# Side-chain swaps in a nanobody against an arabinanase domain protein

The target is extracellular endo-alpha-(1->5)-L-arabinanase C-terminal domain-containing protein, from Gammaproteobacteria.

Target sequence: MKKLISLCVFAMVSNSVSAFESQDLNGIWCFYEQEGAGNTVEEKVTITLNDDGTYKWSDVFWKQDGTWSVADDKLIMSDVGSHKLVSVTADKVEMTRGSTMRMRKGACS

Starting nanobody, numbered sequentially: QVQLVESGGGLVQPGRSLRLSCAASGYDISGNRVAWYRQAPGKQRELVASISSGGSANYADSVKGRFTISRDNGKNTVYLQMNSLKPEDTAVYYCNVFYSGYWGQGTQVTVSS

A model of the two together, with the target as the first chain:
Amino acid sequence: MKKLISLCVFAMVSNSVSAFESQDLNGIWCFYEQEGAGNTVEEKVTITLNDDGTYKWSDVFWKQDGTWSVADDKLIMSDVGSHKLVSVTADKVEMTRGSTMRMRKGACS
Amino acid sequence: QVQLVESGGGLVQPGRSLRLSCAASGYDISGNRVAWYRQAPGKQRELVASISSGGSANYADSVKGRFTISRDNGKNTVYLQMNSLKPEDTAVYYCNVFYSGYWGQGTQVTVSS
């Protein structure tokens, strides 16, 4: 009688990283649009996400700086908060925090 | 479930003061920058003031020296003290968790003789 050796498939818990990584977000972005509750609002905020984990925030009224990171599916900026990343490409970011927020690569003009 | 409620608006004469409150429920604002915006009839909404989680404040040029933003994290509330009010300050005032979809319903401020 052959005993089936139960192959314990160790599910390789891939140390799978979040769907998004900090290097996907590095660079200068223009936050140009916020959409929610049937409305679309124009924005004009330049956000610089530096390799060293610092950010700079610049809009027409004020500037601030702080620290940023990506954890799982979230972009985290100190003093600003946490935005859930929906899609990130070389040119565009879509994220949510009570509404949909859109950035494109490059500074706002 | 997230609710921001502004209060303290009203009709006042030029030169008088008002204090607005923004009370949050269902969301802990203590780690967040909070902003006051205003919108006059027929105009675009404009940023008036913001306060960082650590209490650092920023102001639009049109209100510097007259308005003061503050926070009481124990009450989950942000305030806007508006002194030396002018007719051009007439607007609906809204609070917002900075760069989020969380907004209050607004409170009317009318400055008229």

All structures and binding outcomes here are computed, not measured.

## Y27F and G101E

Binder Y27 hydrogen-bonds to target R97, and binder G101 pairs with it backbone to backbone. Which way do Y27F and G101E shift affinity?

Sharply downward, by prediction, so the starting design remains the reference, the best so far. No reliable pose emerges; either swap might disrupt the hold on R97.

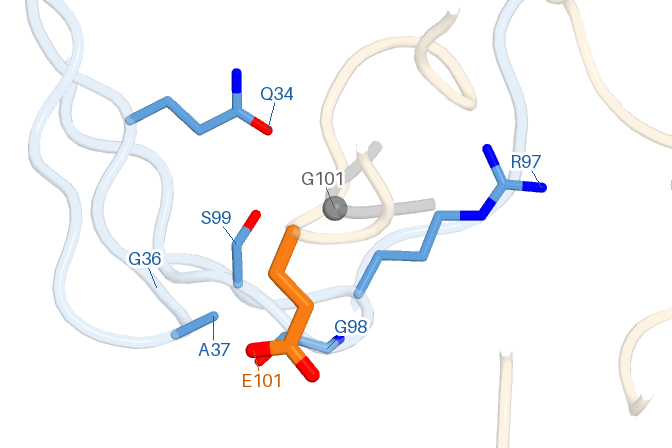
G101E, with the old residue gray, the new orange, and target residues including Q34 and R97 blue. Throughout, dashed lines are the polar contacts of just the one model drawn; the text goes by what most predictions agree on, which may be fewer bonds.

## R33L and S100D

Binder R33 bonds with target Q64 and D79, while binder S100 rests against target R97. Would R33L and S100D help engagement?

No, they should hinder it greatly. The pose is uncertain, but leucine cannot keep the salt bridge to D79, which may contribute.

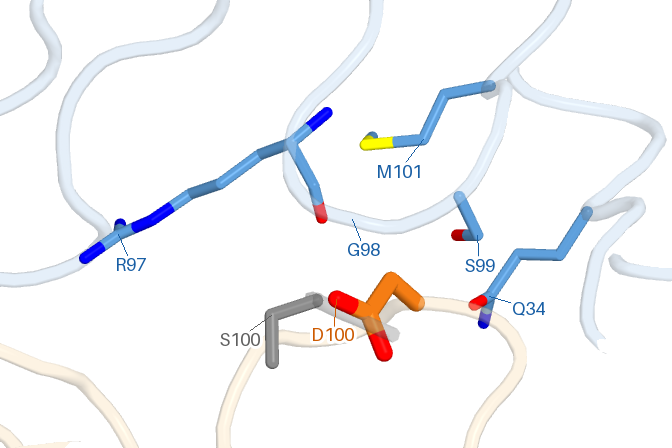
S100D near target Q34, R97 and M101.

## Y99F

Binder Y99 touches target F31, V45 and W57, and its backbone bonds to target H83. Would Y99F be worth keeping?

Yes, predicted binding improves greatly, making this the reference. The ring now nestles among target F31, I47, W57, M77, V80, H83, M95 and M101, and the backbone adds a bond to target R97. This largely hydrophobic pocket probably prefers a ring with no hydroxyl to bury.

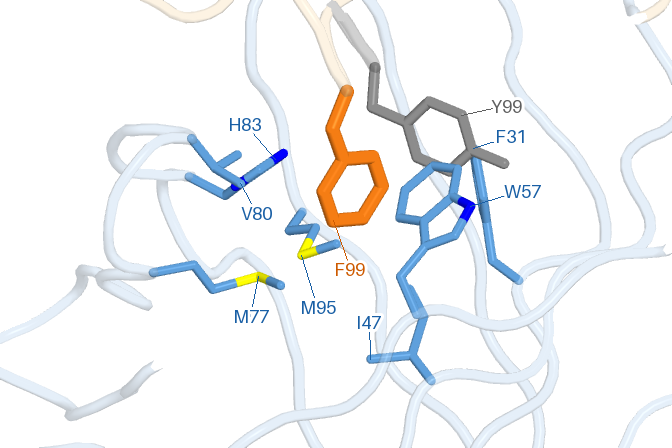
Y99F among target F31, W57, M77 and H83.

## G101S

Binder G101 pairs with the backbone of target R97. Would binding suffer with G101S?

Yes, it is predicted to suffer badly, and no dependable pose appears. The position may need glycine's small size or backbone freedom.

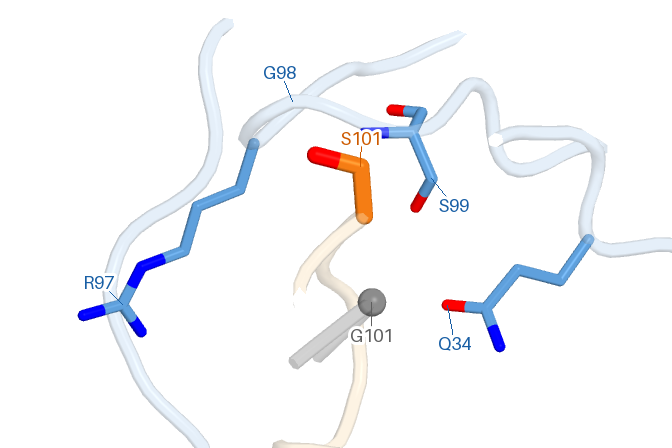
G101S near target Q34, R97 and G98.

## R33K and Y59V

Binder R33 hydrogen-bonds to target Q64 and salt-bridges target D79; binder Y59 grazes target W62. Which way do R33K and Y59V move affinity?

Upward; predicted affinity rises, and both swaps enter the reference. Lysine keeps both bonds and valine still only grazes W62, so the contacts leave the gain unexplained.

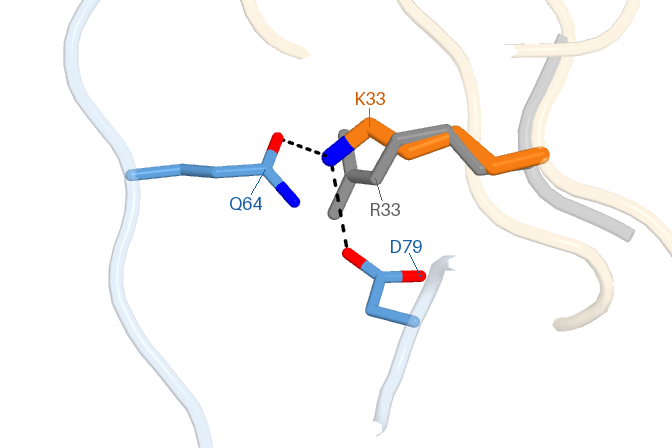
R33K beside target Q64 and D79.

## S50F and V59Y

Binder S50 lies against target W62, which binder V59 just brushes. Would you expect S50F and V59Y to help?

No, engagement should weaken greatly. F50 still meets W62, Y59 makes no lasting contact, and binder F98 loses target Q64. A ring at 50 may crowd the interface, though neither swap is tested alone.

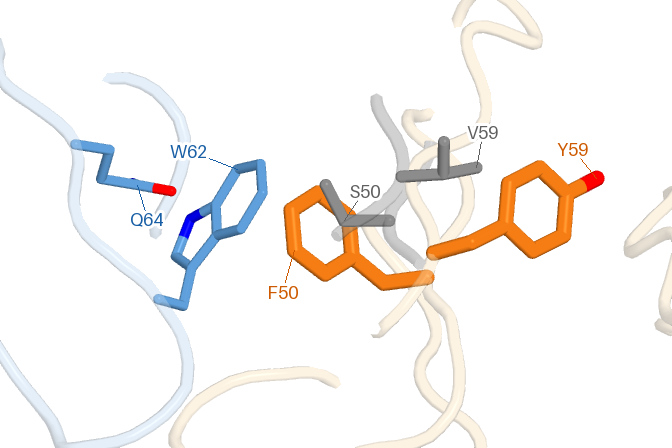
S50F and V59Y with target W62 and Q64.

## S50I and N58F

Binder S50 and N58 both touch target W62. Are S50I and N58F worth adopting?

Yes, modelled binding improves, and the pair joins the reference. Both new residues contact W62, as binder F98 now does, and binder L47 reaches target F61. Nonpolar side chains plausibly cover the tryptophan better, though the credit cannot be divided.

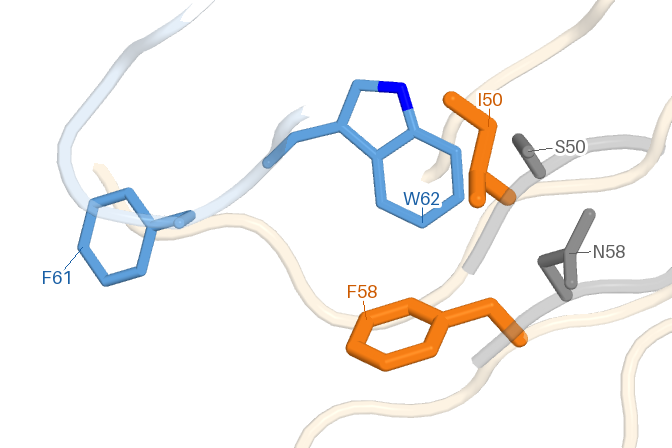
S50I and N58F beside target F61 and W62.

## F98L and F99L

Binder F98 touches target W57, W62, Q64 and V80, while binder F99 fills the hydrophobic pocket. Would binding suffer with F98L and F99L?

Yes, the predicted loss is large, with no trustworthy pose. Leucines probably fill these spaces less fully than rings do.

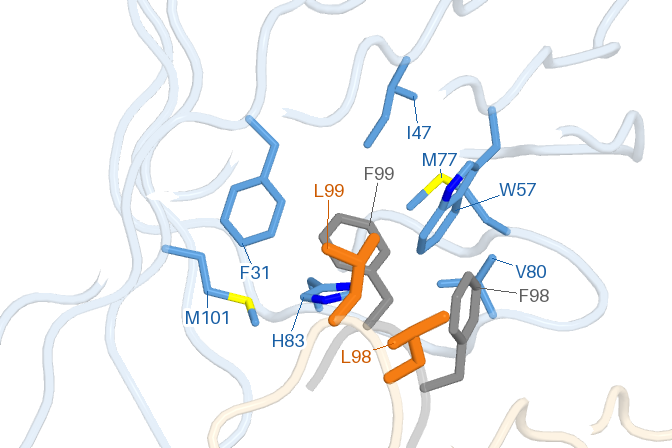
F98L and F99L with target F31, W57 and V80.

## S52R and F58Q

Binder S52 skims target D79, and binder F58 leans on target W62. Where do S52R and F58Q send affinity?

Downward; predicted affinity drops. R52 gains a salt bridge to D79, and Q58 still touches W62. The new charge pair may not repay the loss of the aromatic ring.

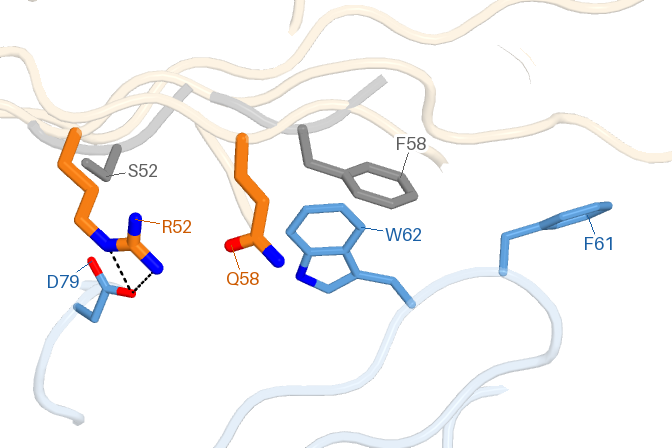
S52R and F58Q with target F61, W62 and D79.

## F58L and Y102L

Binder F58 contacts target W62, and binder Y102 lies along target R97 and G98. Would F58L and Y102L aid engagement?

No, they should impair it severely. The nanobody cannot be placed with confidence; one or both sites may need a broad, flat ring.

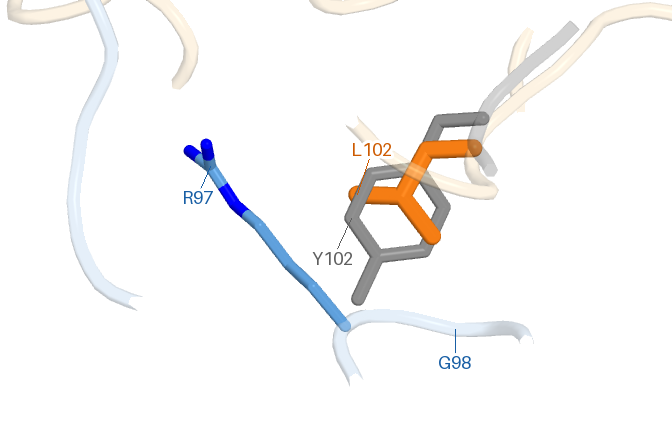
Y102L beside target R97 and G98.

## F98Y

Binder F98 sits against target W57, W62, Q64 and V80, its backbone bonded to target R97. Is F98Y worth keeping?

No, computed binding declines steeply. Tyrosine gains a hydrogen bond to target D59 but retains only W57 of its former partners. Satisfying the hydroxyl seems to draw the ring out of place.

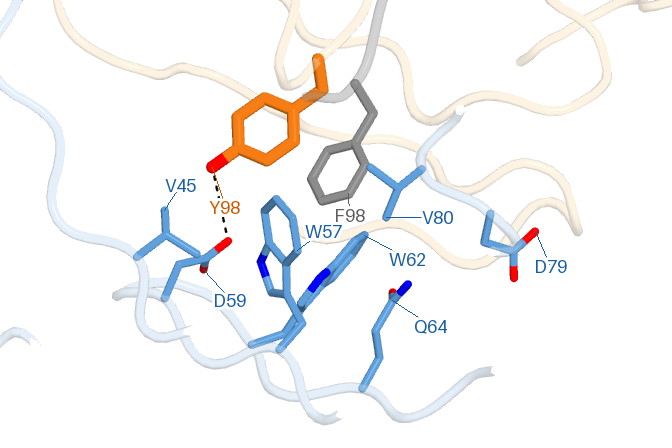
F98Y among target W57, D59 and W62.

## G101L and Y102Q

Binder G101 bonds to the backbone of target R97, and binder Y102 covers target R97 and G98. Would G101L and Y102Q hurt binding?

Yes, heavily, according to the prediction. No convincing pose forms. As with G101S, losing glycine could be enough, which leaves the effect of Y102Q unclear.

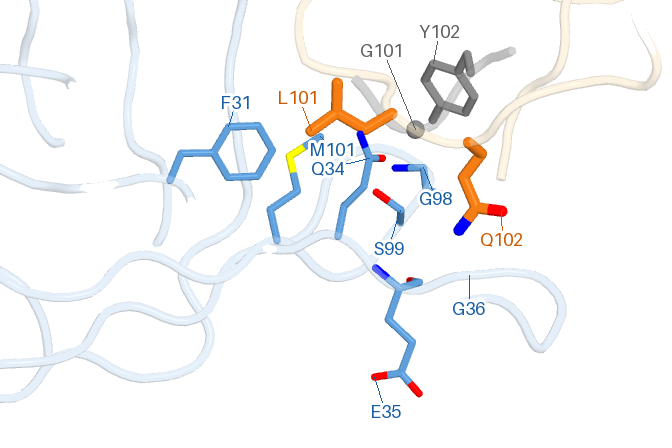
G101L and Y102Q, laid onto the earlier design's pose, near target Q34, G36 and G98.

## I50V and F99L

Binder I50 touches target W62, and binder F99 occupies the pocket. In which direction do I50V and F99L shift affinity?

Far downward, by prediction. V50 keeps W62, but L99 loses target I47, M77, M95 and M101, along with its backbone bond to target R97. An underfilled pocket is the likelier cause.

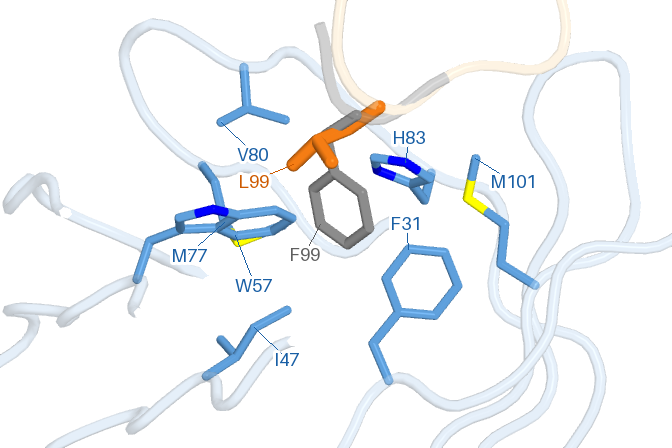
F99L among target F31, I47, M77 and M101.

## F58N and F99Y

Binder F58 meets target W62, while binder F99 sits in the pocket. Would returning to the starting residues, through F58N and F99Y, help engagement?

No, it should be much poorer. N58 still touches W62, and Y99 keeps the pocket contacts but loses the backbone bond to target R97. Tyrosine can apparently fit, so the cost may lie in burying its hydroxyl, in losing the ring at 58, or both.

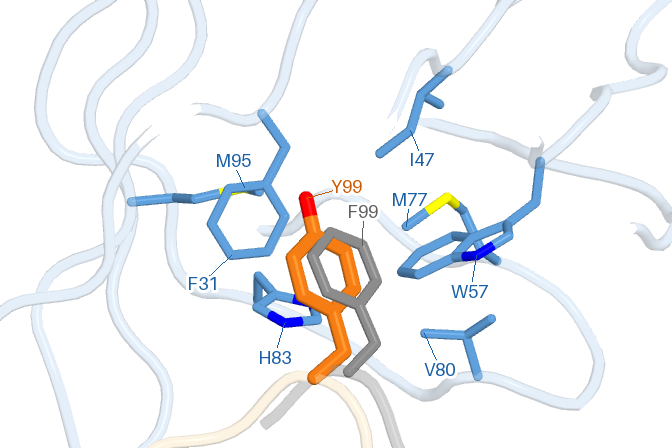
F99Y among target F31, W57, M77 and M95.

## F99L

Binder F99 reaches pocket residues including target I47, M77, M95 and M101. Would F99L alone be worth adopting?

No, predicted binding falls sharply. Leucine keeps target F31, W57, V80 and H83 but misses the rest of the pocket and the bond to target R97. This swap suffices for a large loss, probably because leucine lacks the ring's reach.

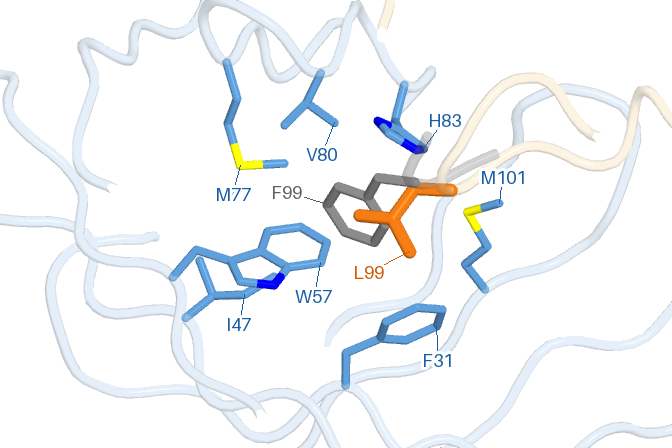
F99L with target F31, W57, V80 and H83.

## K33R and I50R

Binder K33 bonds with target Q64 and D79, and binder I50 rests on target W62. Would binding suffer with K33R and I50R?

Yes, it is expected to suffer greatly. R50 keeps W62 and salt-bridges target D59, but R33 lacks the D79 bridge, and binder F98 loses target Q64 and V80. The bulky arginines may rearrange the packing around W62.

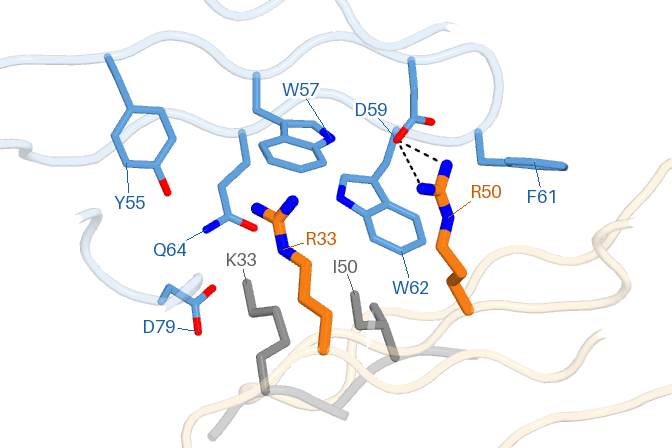
K33R and I50R among target D59, W62, Q64 and D79.

## The final design and what the target favors

The best design carries R33K, S50I, N58F, Y59V and Y99F. Its interface is confidently modelled, and it is predicted to bind far better than the start.

Final sequence: QVQLVESGGGLVQPGRSLRLSCAASGYDISGNKVAWYRQAPGKQRELVAIISSGGSAFVADSVKGRFTISRDNGKNTVYLQMNSLKPEDTAVYYCNVFFSGYWGQGTQVTVSS

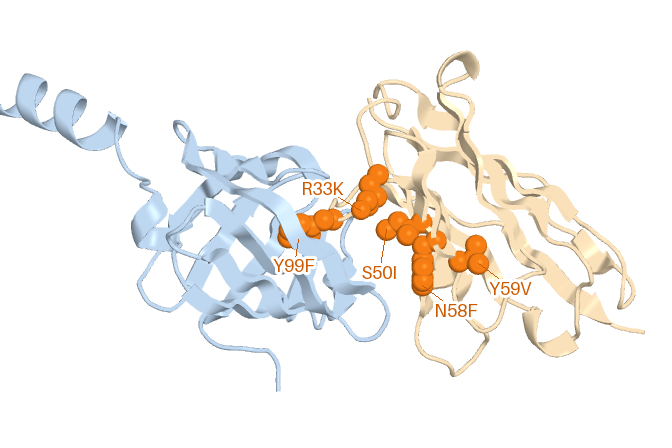
The final complex, target pale blue and binder pale orange, with side chains changed from the start as orange spheres.

The predictions favor an interface anchored by the binder's CDR3 loop: phenylalanine at 99 in the hydrophobic pocket, phenylalanine at 98 against target W57 and W62, and glycine at 101 paired with the backbone of target R97.

With less certainty, because these positions change only in pairs, they favor binder I50 and F58 as nonpolar cover for target W62, a positive binder K33 for target Q64 and D79, and binder Y27 and Y102 beside target R97.

They argue against a hydroxyl on the binder's ring at 98 or 99, leucine at 99, and even a small side chain at 101. New salt bridges or hydrogen bonds bring no net predicted gain in the trials where they come at the expense of nonpolar packing.